# Tuning a nanobody against a DUF1491 family protein

The target, a DUF1491 family protein from Alphaproteobacteria (possibly one domain of it): MSVSSEIIVKAFIKTMNKLFLDAYLVKKGDNKSGEIFLKVSNLLGYAMLYSYRKSNINNPWEIYGSASWQTDTDINKKLDKITSIDSDAWIIELEDKSGKFSSFKEES

The starting nanobody, numbered sequentially rather than by an antibody scheme: EVQLVESGGGLVQPGGSLTLSCAASGFTFSDYHMAWYRQAPGKKRELVAGIVGGGFIIYMDSVKGRFTISRDNAKNSVYLQMNSLRAEDTAVYYCAAIPALSISDDDDDEYWGQGTLVTVSS

All structures and binding outcomes here are computed, not measured.

## 1. p.Tyr59Arg and p.Ser104Phe

Q: The binder's Tyr59, in CDR2, grazes target Lys100, and the backbone of its Ser104, in CDR3, hydrogen-bonds to target Lys14. What do arginine and phenylalanine do in their places?

A: Predicted binding is about the same, so the starting design remains the current lead. Arg59 makes a backbone hydrogen bond with target Lys100 and a salt bridge with target Glu107, while Phe104 keeps the backbone bond. Losses elsewhere, including binder Phe56's contacts with target Met16 and Leu21, may offset the gains.

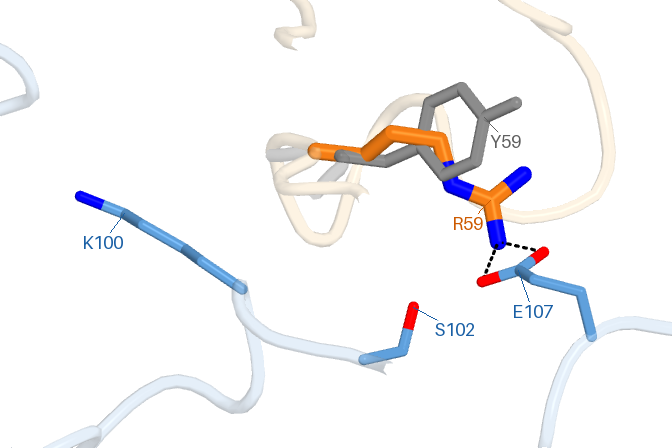
The p.Tyr59Arg swap (old binder overlaid on the new pose), with the old side chain gray, the new one orange and target Lys100, Ser102 and Glu107 blue. The close-ups each come from a single predicted structure, whose polar contacts are dashed; the text goes by what most predictions agree on, which may be fewer bonds.

## 2. p.Gly53Tyr and p.Ile98Gln

Q: Gly53 in CDR2 only brushes target Asn58, while Ile98 in CDR3 rests against target Lys18. What happens with a ring at the first and an amide at the second?

A: The pair is expected to enhance affinity, and this variant becomes the current lead. Tyr53 lies against target Phe12, Thr15 and Met16, and Gln98 hydrogen-bonds to target Lys18. Either the nonpolar packing or the polar bond could help, but this variant cannot separate them.

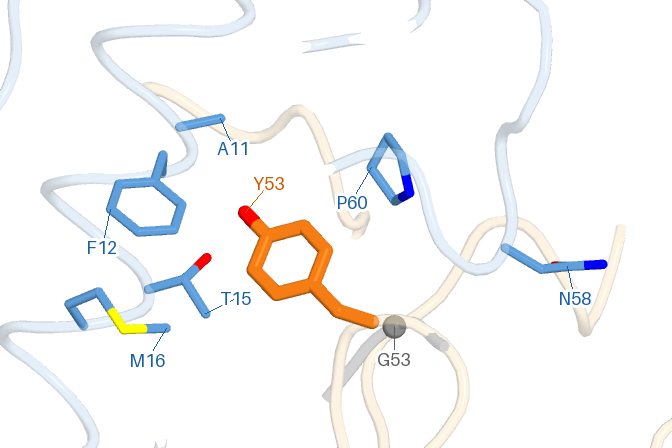
The p.Gly53Tyr swap beside target Phe12, Thr15, Met16 and Asn58.

## 3. p.Asp31Met and p.Ser102Trp

Q: Asp31 in CDR1 has no lasting contact with the target, and Ser102 in CDR3 hydrogen-bonds to target Lys14. How do larger, more hydrophobic residues fare?

A: They are predicted to destabilize the complex severely. The variant cannot be placed reliably on the target, so there are no new contacts to interpret, and neither swap can be singled out.

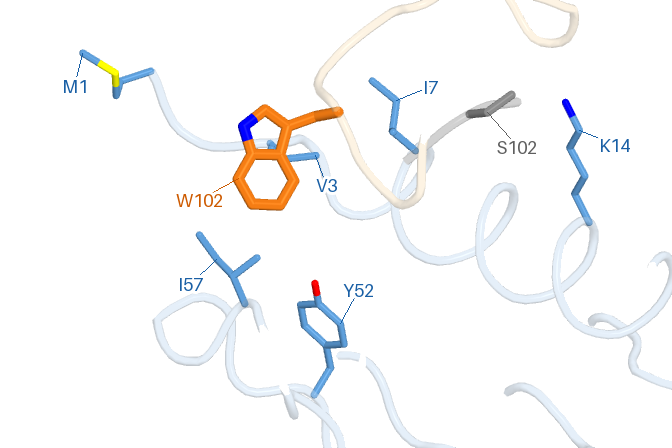
The p.Ser102Trp swap, overlaid on the earlier pose, near target Val3, Ile7, Lys14 and Ile57.

## 4. p.Tyr53Gly

Q: Tyr53 in CDR2 touches target Phe12, Thr15 and Met16. What if it returns to glycine while binder Gln98 stays?

A: The variant underperforms the current lead in silico. Its position on the target is uncertain, which suggests that the ring helps seat the nanobody.

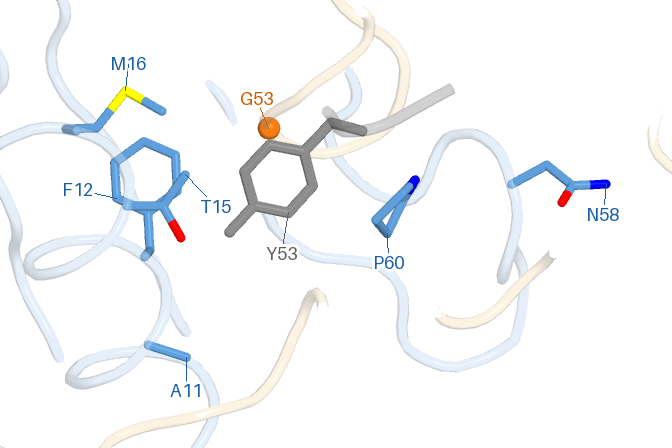
The p.Tyr53Gly swap with target Phe12, Thr15, Met16 and Pro60.

## 5. p.Phe56Ile

Q: Phe56 in CDR2 nestles among target Met16, Leu19, Leu21, Lys100, Phe101 and Phe104. What does a branched aliphatic side chain do here?

A: This swap is predicted to weaken binding. Ile56 retains only target Phe101, and binder Gln98 and Asp107 lose their bonds to target Lys18 and Lys14, respectively. Isoleucine is hydrophobic too, but probably lacks the reach and flat face to fill this pocket.

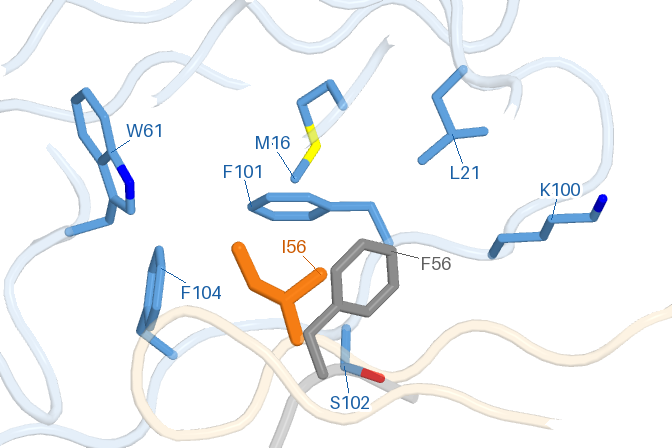
The p.Phe56Ile swap among target Met16, Leu21, Lys100, Phe101 and Phe104.

## 6. p.Ala100Ile

Q: The binder's Ala100, in CDR3, lightly touches target Ala11 and Thr15. What does extra bulk do?

A: Expected affinity is essentially unchanged, and the swap is not kept. Ile100 reaches Ile57 and Asn58 in a target loop, and binder Leu101 also meets that Ile57. The contacts do not explain why this added packing earns nothing.

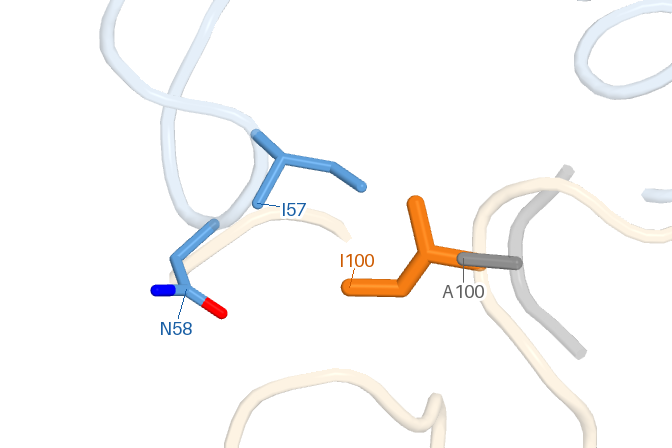
The p.Ala100Ile swap next to target Ile57 and Asn58.

## 7. p.Gly55Ser

Q: Gly55 in CDR2 makes glancing contact with target Phe104. What follows from adding a small polar side chain?

A: The swap is predicted to stabilize the complex and joins the current lead. Ser55 only skims target Asn58 and Phe104, and binder Tyr53 loses touch with target Thr15, so contacts do not account for the gain. Serine is less flexible than glycine and might steady the loop.

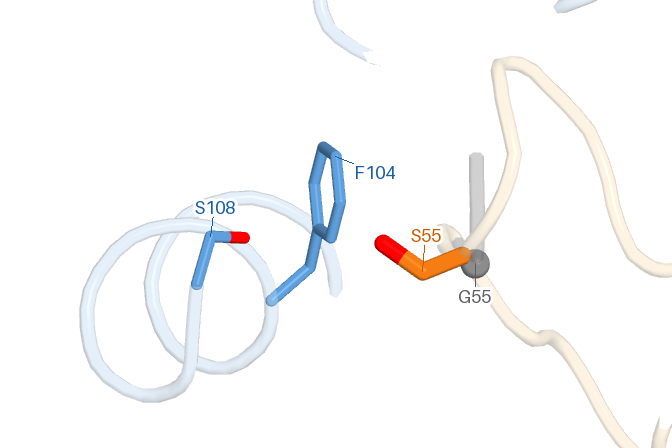
The p.Gly55Ser swap near target Phe104 and Ser108.

## 8. p.Tyr59Asp

Q: Tyr59 in CDR2 still scarcely reaches target Lys100. How does a short acidic residue compare?

A: It is predicted to strengthen binding greatly, giving a new current lead. Asp59 forms a salt bridge with target Lys100, and the binder's framework residues Leu47 and Met60 gain contact with target Phe20. Charge pairing and closer packing probably both contribute. The arginine in variant 1 could offer this lysine no opposite charge.

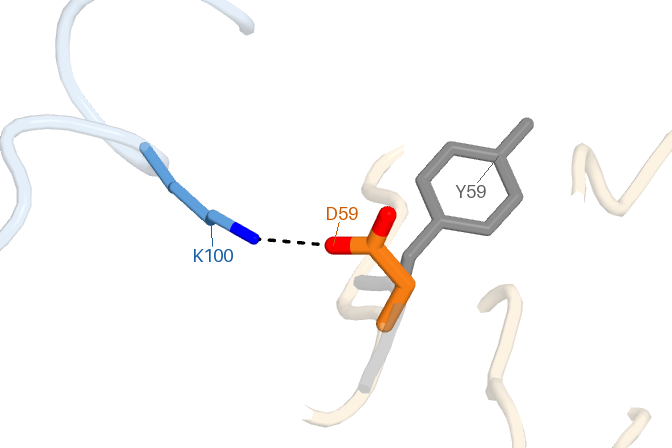
The p.Tyr59Asp swap beside target Lys100.

## 9. p.Ser102Asp

Q: Ser102 in CDR3 now only brushes target Ala11 and Lys14. What does aspartate do beside this lysine?

A: It is expected to reduce affinity, so serine stays. Asp102 does form a salt bridge with target Lys14, so the contacts alone leave the loss unexplained. Stripping water from a carboxylate here may cost more than the bridge returns.

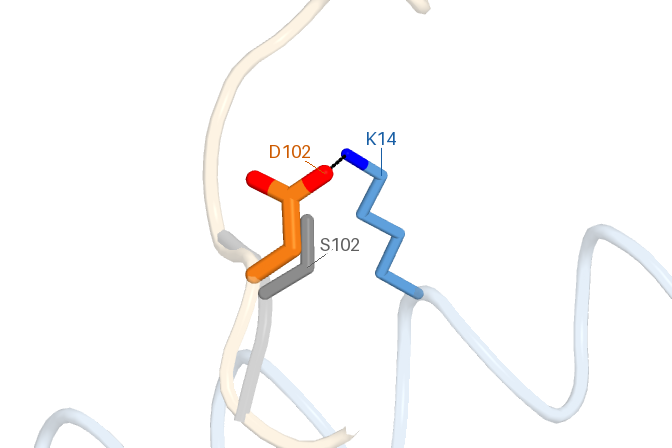
The p.Ser102Asp swap beside target Lys14.

## 10. p.Asp31Ile

Q: Asp31 in CDR1 now grazes target Ile57. What if it becomes hydrophobic like that neighbor?

A: In silico, this variant underperforms the current lead. Ile31 settles against target Ile57, but binder Tyr53 loses contact with target Met16. The new contact may come at the expense of a more valuable one.

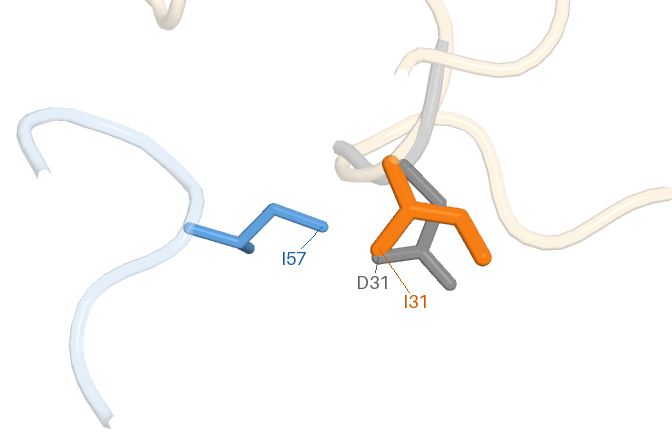
The p.Asp31Ile swap next to target Ile57.

## 11. p.Ile103Thr

Q: Ile103 in CDR3 lies along Ile7, Lys10 and Ala11 of a target helix. How does a smaller, more polar residue fare?

A: Predicted binding holds steady, and the current lead keeps isoleucine. Thr103 touches the same target residues, probably because it shares isoleucine's branching close to the backbone.

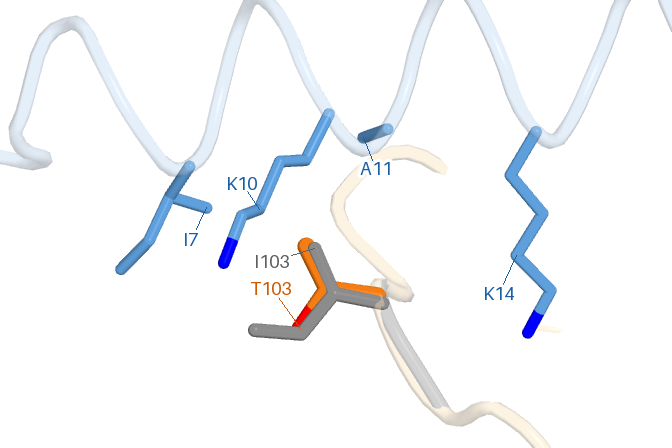
The p.Ile103Thr swap with target Ile7, Lys10, Ala11 and Lys14.

## 12. p.Ile58Leu and p.Leu101Asp

Q: Ile58 in CDR2 contacts target Leu19, Leu21 and Lys100, while Leu101 in CDR3 covers target Val3 and Ile8. What comes of reshaping the first and charging the second?

A: Together, the swaps are predicted to weaken binding sharply. Leu58 loses target Leu21, and Asp101 only skims target Val3, Ile7 and Ala11. A carboxylate is a poor partner for nonpolar side chains, but packing suffers at both sites, so both swaps may contribute.

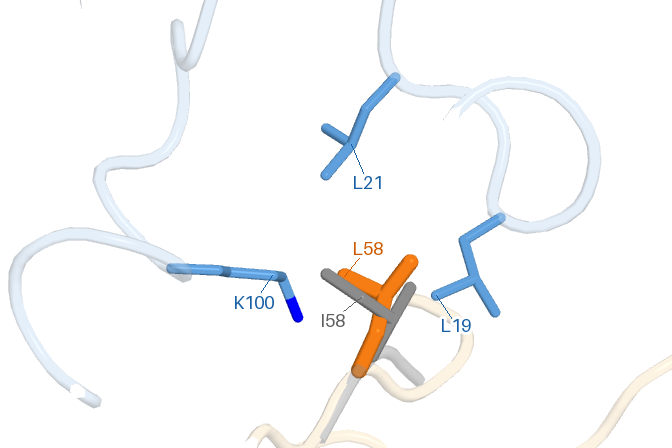
The p.Ile58Leu swap among target Leu19, Leu21 and Lys100.

## 13. p.Gln98Ile

Q: Gln98 in CDR3 hydrogen-bonds to target Lys18. What if the original isoleucine returns while binder Tyr53 stays?

A: The reversal is expected to reduce affinity substantially. Ile98 touches target Lys18 without the hydrogen bond. Binder Val52 also loses target Thr15 and Leu19, and binder Tyr53 loses target Met16. New contacts elsewhere, including a salt bridge from binder Asp109 to target Lys14, apparently do not compensate. The amide may both satisfy Lys18 and help keep CDR2 aligned.

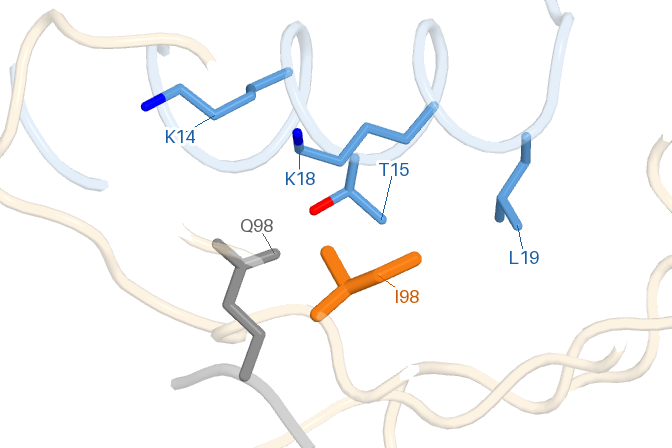
The p.Gln98Ile swap near target Lys14, Thr15, Lys18 and Leu19.

## 14. p.Tyr53Gly

Q: With Ser55 and Asp59 in the binder, its Tyr53 rests against target Phe12, Met16 and Pro60. What does glycine do in this version of CDR2?

A: The variant underperforms in silico by a wide margin. Gly53 makes no persistent target contact, and binder Val52, Gln98 and Asp107 lose their links to target Leu19, Lys18 and Lys14, respectively. As in variant 4, the ring seems to support the wider interface.

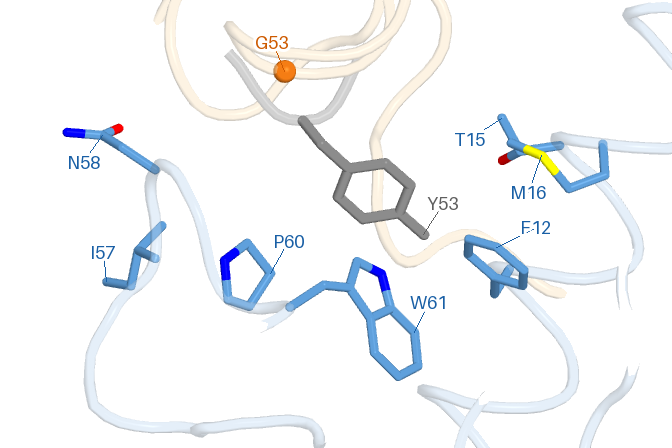
The p.Tyr53Gly swap with target Phe12, Met16, Pro60 and Trp61.

## 15. p.Ser102Tyr

Q: Ser102 in CDR3 makes only faint contact with target Ala11 and Lys14. What happens when its hydroxyl is carried on an aromatic ring?

A: Tyrosine is predicted to destabilize the complex greatly. It presses against target Ala11 and Lys14 and hydrogen-bonds to target Lys18. Meanwhile, binder Gln98 loses its own bond to that lysine, and binder Ile103 leaves target Ile7 and Lys10. The bulk probably displaces useful neighbors, which could also apply to the tryptophan in variant 3.

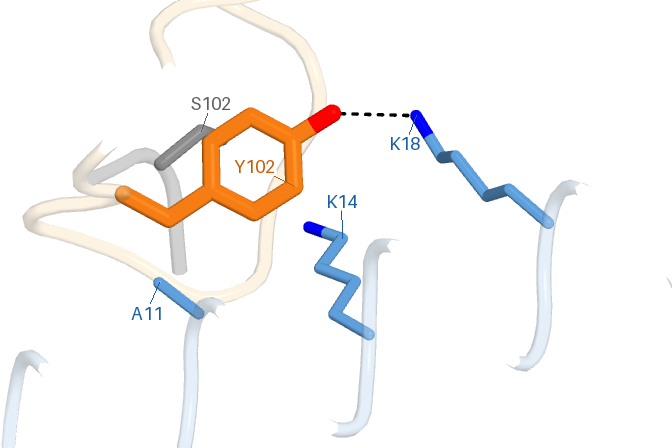
The p.Ser102Tyr swap beside target Ala11, Lys14 and Lys18.

## 16. p.Ile58Leu

Q: Ile58 in CDR2 sits against target Leu19, Leu21 and Lys100. What does leucine do without a second swap?

A: It is predicted to weaken binding and is not kept. Leu58 touches the same target residues, so the contacts give no clear cause, though its branching may fit less snugly. The loss is smaller than in variant 12, suggesting that p.Leu101Asp adds a penalty there.

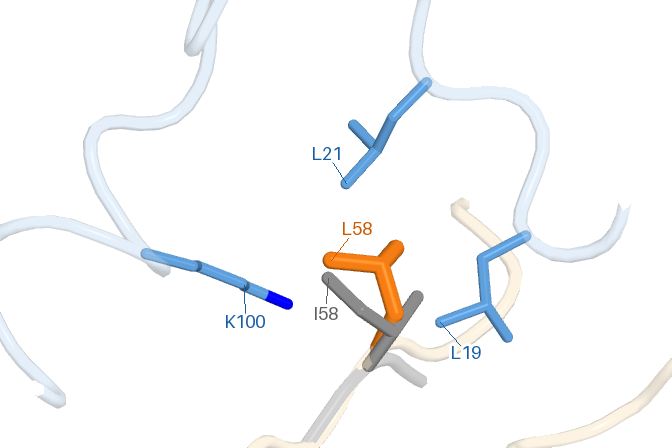
The p.Ile58Leu swap with target Leu19, Leu21 and Lys100.

## What this target wants from a binder

The best design is variant 8, which carries p.Gly53Tyr, p.Gly55Ser, p.Tyr59Asp and p.Ile98Gln. It far outperforms the starting nanobody in silico, and its interface is predicted with confidence.

Its sequence: EVQLVESGGGLVQPGGSLTLSCAASGFTFSDYHMAWYRQAPGKKRELVAGIVYGSFIIDMDSVKGRFTISRDNAKNSVYLQMNSLRAEDTAVYYCAAQPALSISDDDDDEYWGQGTLVTVSS

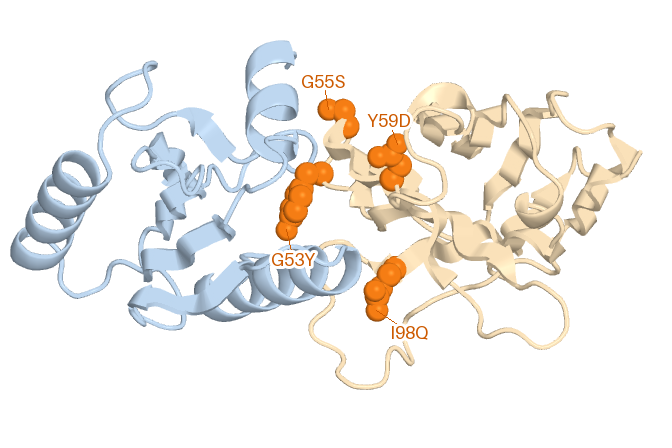
The whole final complex, with the target pale blue, the binder pale orange and side chains that differ from the start as orange spheres.

The predictions favor a hydrophobic anchor in CDR2. Binder Tyr53 lays its ring against target Phe12, Met16 and Pro60, binder Phe56 fills the pocket around target Met16, Leu21, Phe101 and Phe104, and binder Ile58 covers target Leu19 and Leu21. Serine is preferred to glycine at binder position 55, for uncertain reasons.

They also favor well-placed partners for the target's lysines: acidic Asp59 for Lys100, and the amide of Gln98 for Lys18. Binder Asp107 bridges target Lys14 and Lys18, and binder Glu110 also pairs with Lys18, though no swap tests either. Elsewhere in CDR3, the preference appears to be a nonpolar Leu101, a small neutral Ser102, and either isoleucine or threonine at 103.

The predictions argue against removing the binder's rings at 53 and 56, and against leucine at 58, isoleucine at 31 or 98, bulk or negative charge at 102, and probably an acid at 101. A new contact does not by itself mean tighter predicted binding, especially when it displaces an existing one.